# Mutating a nanobody against an arsenate reductase family protein

The target is an arsenate reductase family protein from Pareuzebyella sediminis.

Target sequence: MPEIATSEWEIVLFYNPNHPGSQKTLAYAMGEGLPLRDVDIIKNQFTGTQLEELAGRLGLPIDGLVNKEHPHYDKHYANADFDDEGWIKIMRKNPVLIKEPIAIRGHKAIIVNTPSDLSRL

Starting nanobody, numbered sequentially along the chain: QVQLVESGGGLVQAGGSLRLSCAASRRTSDIYSVAWFRQAPGKEREFVAKINWSDGSTTYGDSVKGRFTISRDNAEYLVYLQMDSLKPEDTAVYYCAAQVYETRGGRRRLSVYWGQGTQVTVSS

The predicted pose of the binder on its target:
């Protein structure tokens, strides 16, 4: 049973609502009338199992979910060499480090670089 | 079909306040969220504020955080945008939009409905 609820009829957008790029993605989706449900990843903490599932759907190792260019990462975790459990702990403690937005529809997941990437779902 | 109607726009001096309202033409029980967007001439549509219907939680765009407040009146199916400390940069057409769950062929999906917009002009 999947830890992240998905359907073919709905896009789930995991995003930081305070991030201007993510706000643009939401504006695009609503302007296009896409069936998109947004989830604030800062307010709604991922479980470790959800992070594992997310990485799997994206085809990434667990640390592939980490935005290693974020100033908080650079300041606190530069040159980090953790196992998977360590990376999960860091992301759960510091959700601002999770790459976002991430969009899921059915089996498909993508990291959204531009709002029009939502059309690939 | 749901129609959304914005009201409360107008001309106001910088530092002033306005309260926008968004009313639905008919009640729907499956509202997921209501949001306000704005668009100034020659600019992209910008997210302003959003309220989630299930828990009442709110989200704000960076440019309005601390100055604008979104709220709802459950009994009247109204959503408000209280705009305080207005700046000339807030001048735009303001639109409300609603995400509503609808069932088609036994399948539940979100649909988006937009209002026609209301003009807000902030003079210096």

All structures and binding effects here are computed, not measured.

## Design 1

How does S to V at position 57 compare with the starting nanobody in predicted affinity?

Prediction: It outperforms the start. In CDR2, serine's hydrogen bond to target K43 gives way to valine's slight contact with target D38. The pose shifts, and binder Y32 leaves target R37 and D38 to rest against W9 and P35 and hydrogen-bond to E10. This rearrangement may matter more than valine's own contact. V57 is carried forward.

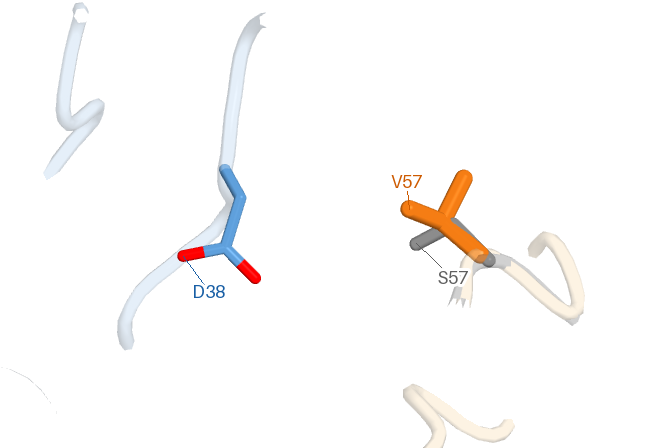
S to V at position 57 near target D38, overlaid on the new pose, with the old side chain gray, the new orange and target residues blue. The close-ups each come from a single predicted structure, whose polar contacts are dashed; a bond that most other predictions lack is treated as absent in the text.

## Design 2

Is Q to R at position 99 bad news for predicted binding?

Prediction: Yes, binding suffers greatly against the best design so far. Q99 in CDR3 lies against target M30 and hydrogen-bonds to the backbone of A29, M30 and L34. Arginine yields no reliable pose, probably because it is longer, charged and unable to accept hydrogen bonds as an amide does.

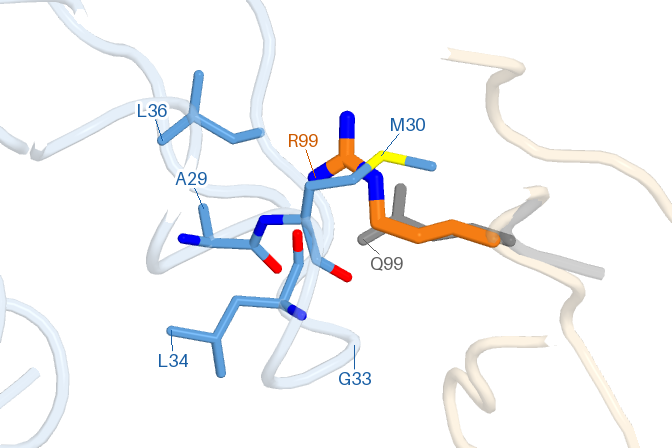
Q to R at position 99, overlaid on the earlier pose beside target A29, M30 and L34.

## Design 3

Is affinity expected to rise or fall with Y to E at position 32, R to F at 108 and V to I at 112?

Prediction: It falls steeply. The nanobody adopts a different pose. In CDR1, E32 meets target Y28 instead of tyrosine's partners W9, E10, P35 and L36. In CDR3, residue 108 moves from target W9 to the helical Q23, K24 and A27, while residue 112 loses its faint contacts. Losing the well-connected tyrosine is a plausible cause, though no mutation is isolated.

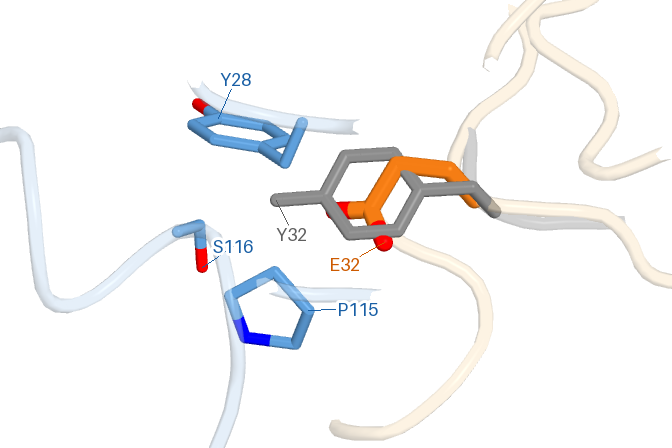
Y to E at position 32, overlaid on the new pose beside target Y28, P115 and S116.

## Design 4

Gain, loss or no change from Y to L at position 32, R to Y at 108 and R to T at 109?

Prediction: A large loss, with no dependable pose. Leucine lacks the ring and hydroxyl that binder Y32 offers target W9, P35 and E10. Both CDR3 arginines also touch target W9, R109 only lightly, so the mutations may jointly undermine one patch.

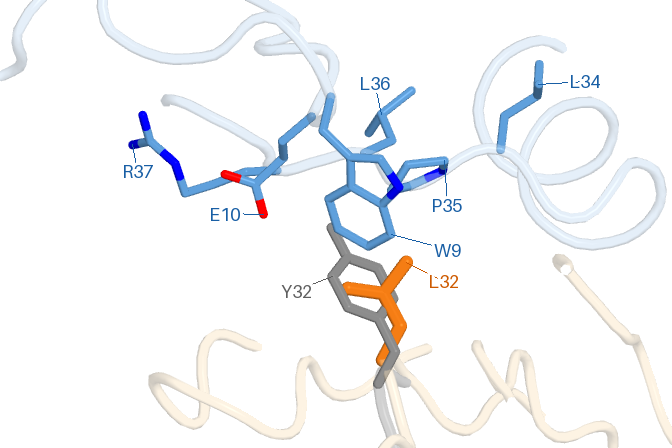
Y to L at position 32, overlaid on the earlier pose beside target W9, E10 and P35.

## Design 5

Does A to H at position 35 weaken modelled binding?

Prediction: Yes, severely. Either residue at this CDR1 position contacts target M30, but with histidine the pose shifts. Binder Y32 abandons target W9, E10 and P35 and returns to R37 and D38. The space beside M30 seems to fit a methyl group better than a ring.

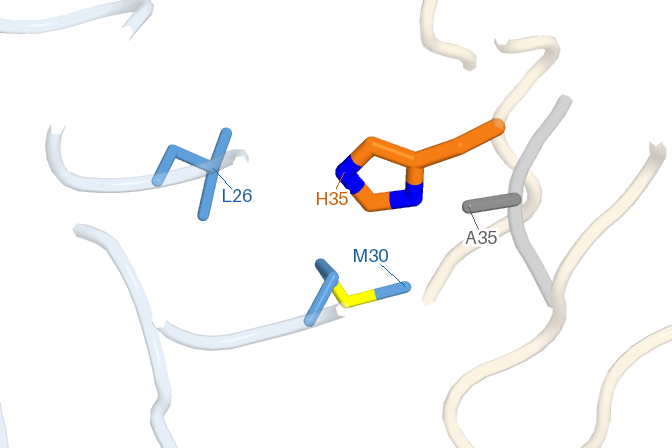
A to H at position 35, with target L26 and M30.

## Design 6

How does a design with D to F at position 55, T to I at 59 and R to K at 109 compare with the best design so far?

Prediction: It falls far short and cannot be placed reliably. T59 in CDR2 touches target L26 and hydrogen-bonds to D38, a bond isoleucine's side chain cannot make. Binder D55 and R109 only graze target R37 and W9, respectively. The missing hydroxyl is one suspect among the three changes.

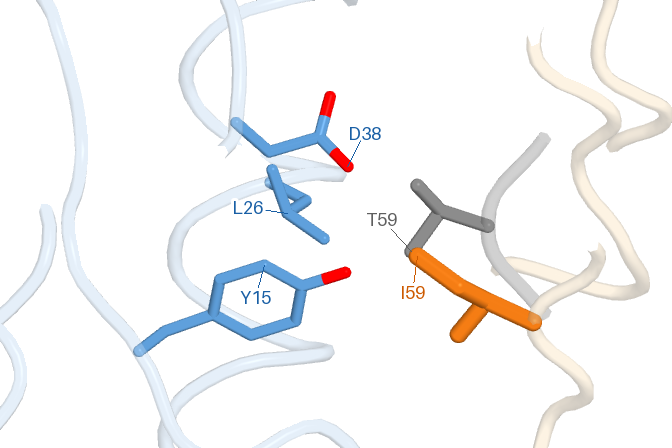
T to I at position 59, with target Y15, L26 and D38.

## Design 7

Are K to M at position 50, T to Y at 59 and R to Y at 108 bad news for predicted binding?

Prediction: Yes, binding suffers. K50 in CDR2 forms a salt bridge with target D38 and a hydrogen bond to the L36 backbone, whereas methionine leans on target M30. Binder Y59 bonds to target Y15 instead of D38, and binder Y108 only brushes W9. The pose shifts, again drawing binder Y32 off the W9 patch. The new contacts apparently cannot repay those lost.

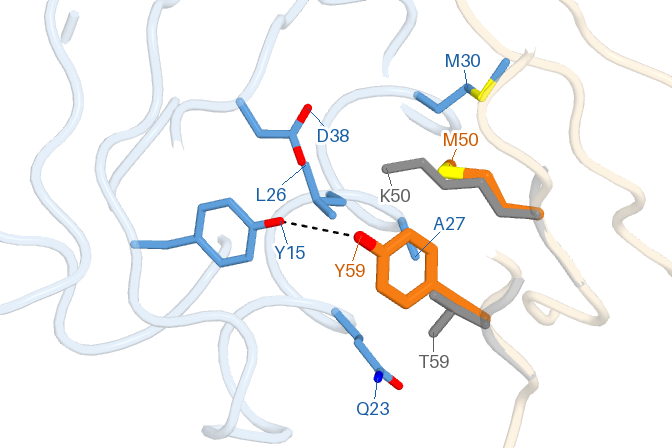
T to Y at position 59 and K to M at 50, overlaid on the new pose beside target Y15, M30 and D38.

## Design 8

Is affinity expected to rise or fall with A to Y at position 97, R to G at 109 and L to F at 110?

Prediction: It falls sharply. Within CDR3, Y97 gains a hydrogen bond to the target M30 backbone, G109 has no lasting contact, and F110 keeps only P35 of leucine's target partners W9, G33 and P35. Binder A35 also loses target M30. The larger rings may disturb a close fit, despite the added bond.

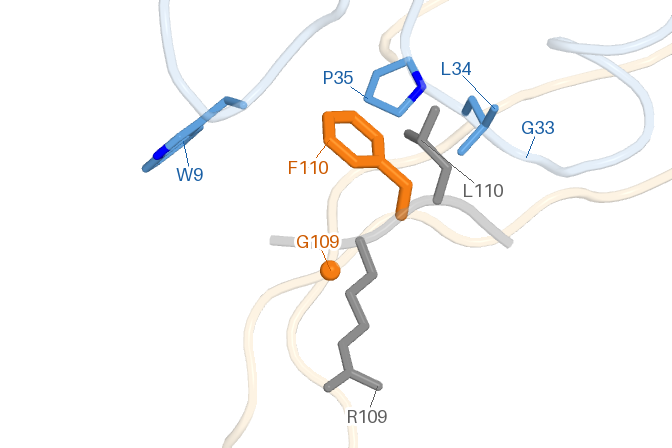
L to F at position 110 and R to G at 109, with target W9, G33 and P35.

## Design 9

Gain, loss or no change from V to Y at position 57, A to G at 97 and Y to L at 101?

Prediction: Gain. Binder Y57 hydrogen-bonds to the backbone of target D38, a residue valine only skims, and binder D55 gains a salt bridge with target R37. In CDR3, G97 stays marginal to target M30, and L101 touches target W9 less than tyrosine does. The added polar contacts in CDR2 may explain the gain, but no single mutation can be credited. All three are carried forward.

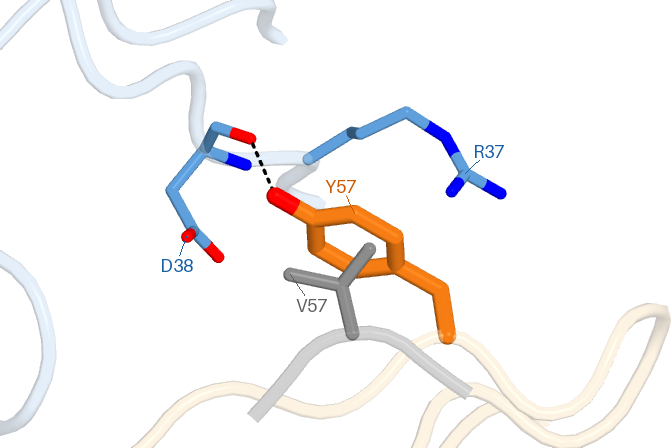
V to Y at position 57, with target R37 and D38.

## Design 10

Does Q to A at position 99 weaken modelled binding?

Prediction: Yes, drastically, and no credible pose emerges. Alanine cannot reproduce glutamine's hydrogen bonds to the target backbone at A29, M30 and L34. Since it fares badly just as arginine does, crowding alone is unlikely to explain this position's sensitivity.

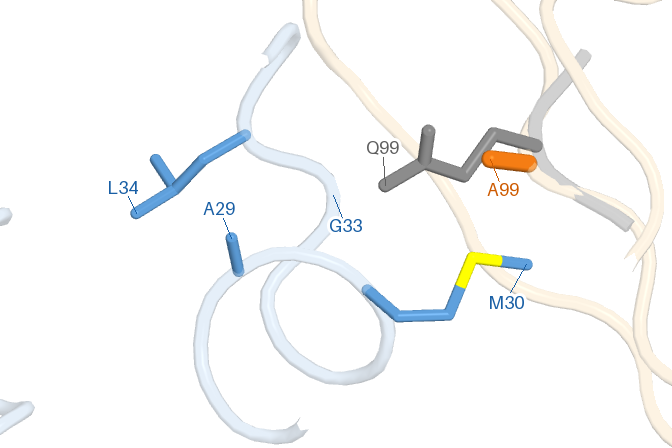
Q to A at position 99, overlaid on the earlier pose beside target A29, M30 and L34.

## Design 11

How does L to V at position 110 compare with the best design so far in predicted affinity?

Prediction: It falls far short, leaving the pose uncertain. Leucine nestles against target W9, G33 and P35. Valine is also hydrophobic, but it is shorter and branches nearer the backbone, so it probably cannot span this surface.

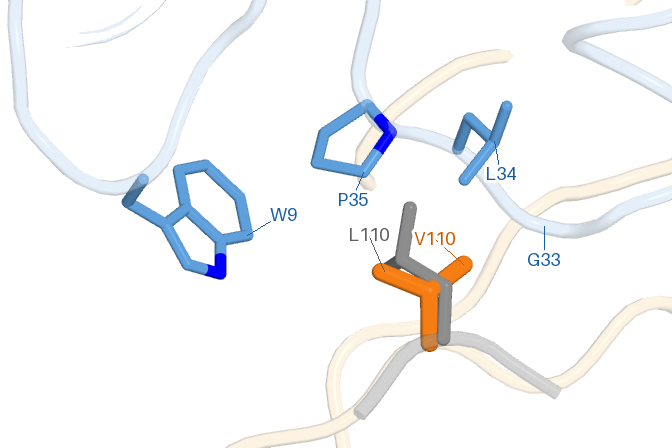
L to V at position 110, with target W9, G33 and P35.

## Design 12

Are K to L at position 50, N to D at 52 and L to Y at 101 bad news for predicted binding?

Prediction: Yes, binding suffers badly, and no pose is trustworthy. Leucine cannot make lysine's salt bridge with target D38 or its bond to L36. Binder N52 lightly touches target E10, L36 and R37, so aspartate might be repelled by E10. Restoring the previously tolerated binder Y101 near target W9 seems a less likely cause.

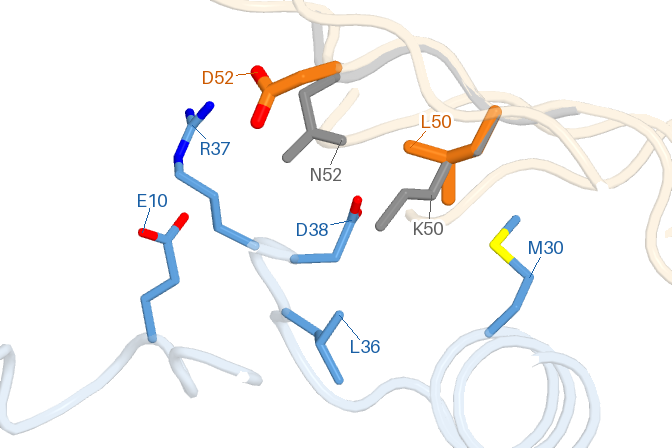
K to L at position 50 and N to D at 52, overlaid on the earlier pose beside target E10, L36 and D38.

## Design 13

Is affinity expected to rise or fall with Q to F at position 99?

Prediction: It falls steeply, without a convincing pose. Phenylalanine could in principle lie against target M30, but its ring cannot replace glutamine's bonds to the target backbone. Charged, small and aromatic replacements all fare poorly, suggesting that both the amide and its reach matter.

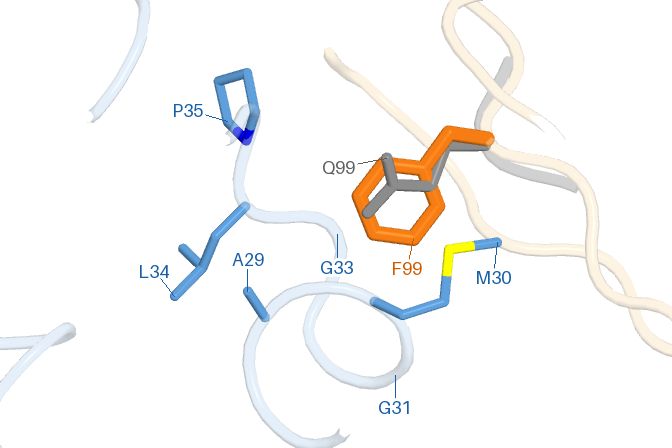
Q to F at position 99, overlaid on the earlier pose beside target A29, M30 and L34.

## Design 14

Gain, loss or no change from Y to I at position 32, S to F at 33 and K to R at 50?

Prediction: A large loss, with placement unresolved. Isoleucine cannot make tyrosine's bond to target E10, and phenylalanine adds bulk where serine just reaches target M30. Arginine keeps the charge that pairs with target D38 but changes its geometry. Any of these could contribute.

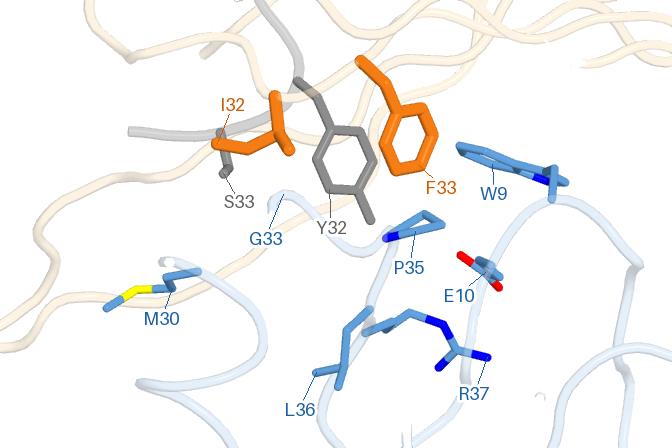
Y to I at position 32 and S to F at 33, with target W9, E10 and M30.

## Design 15

Do Y to T at position 32, N to D at 52 and L to I at 110 weaken modelled binding?

Prediction: Yes, greatly, and no reliable pose is found. Binder Y32 and L110 both cover target W9 and P35, so shrinking one and moving the other's branch may spoil their shared fit. Binder D52 again adds negative charge near target E10.

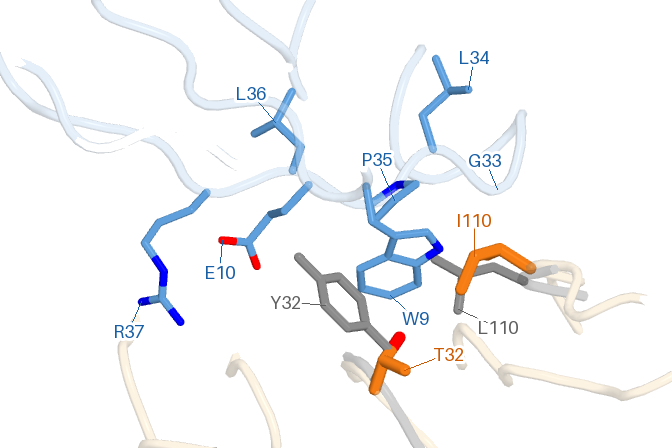
Y to T at position 32 and L to I at 110, overlaid on the earlier pose beside target W9, E10 and P35.

## Design 16

How does Y to H at position 57 compare with the best design so far in predicted affinity?

Prediction: It matches it closely. Histidine keeps the hydrogen bond to the backbone of target D38 and adds one to its side chain, while binder L101 settles against target W9. The contacts do not explain why these additions bring no gain. Y57 stays.

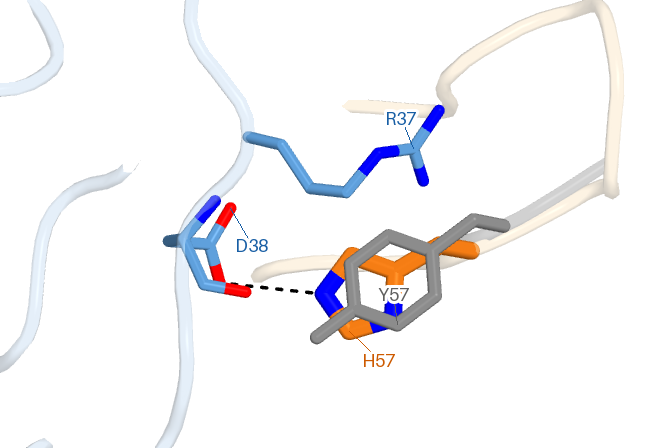
Y to H at position 57, with target R37 and D38.

## Design 17

Are Y to F at position 32, G to N at 97 and L to A at 110 bad news for predicted binding?

Prediction: Yes, binding suffers heavily, and the pose is undetermined. Phenylalanine lacks a hydroxyl for target E10, asparagine adds bulk near target M30, and alanine is probably too short to cover target W9, G33 and P35. Position 110 is a likely contributor, since valine there is damaging on its own.

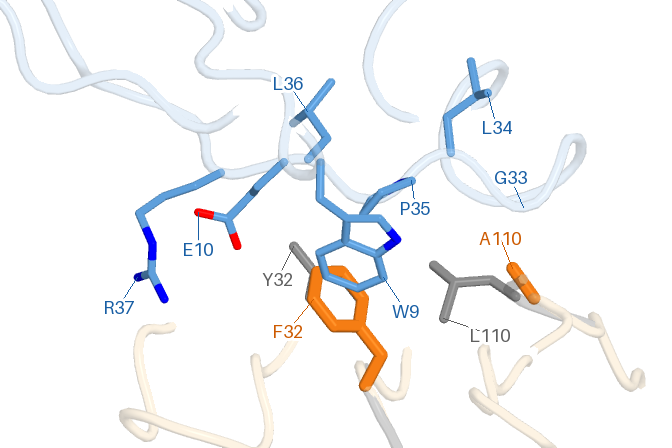
Y to F at position 32 and L to A at 110, overlaid on the earlier pose beside target W9, E10 and P35.

## What the target wants

Design 9 is the best overall, with a confidently modelled interface and far better predicted binding than the start. It carries S to Y at position 57, A to G at 97 and Y to L at 101.

Final sequence: QVQLVESGGGLVQAGGSLRLSCAASRRTSDIYSVAWFRQAPGKEREFVAKINWSDGYTTYGDSVKGRFTISRDNAEYLVYLQMDSLKPEDTAVYYCGAQVLETRGGRRRLSVYWGQGTQVTVSS

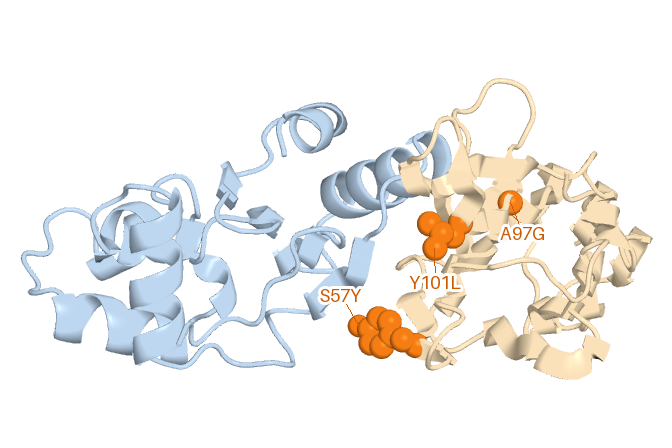
The final complex, with the target pale blue, the binder pale orange and side chains that differ from the start as orange spheres.

The predictions favor glutamine at binder position 99 to bond with the target backbone, leucine at 110 to cover target W9, G33 and P35, and a small alanine at 35 beside target M30. Single mutations support each choice. Framework F37 and F47 also lie against the target helix, but are untested.

With less certainty, because the mutations come in groups, the predictions favor binder Y32 against target W9, E10 and P35, and a polar CDR2: K50 and T59 for target D38, and D55 for target R37. At binder position 57, tyrosine and histidine serve about equally, both bonding to the target D38 backbone.

They disfavor adding bulk at position 35, replacing the amide at 99, reshaping the leucine at 110, and stripping target D38 of its polar partners.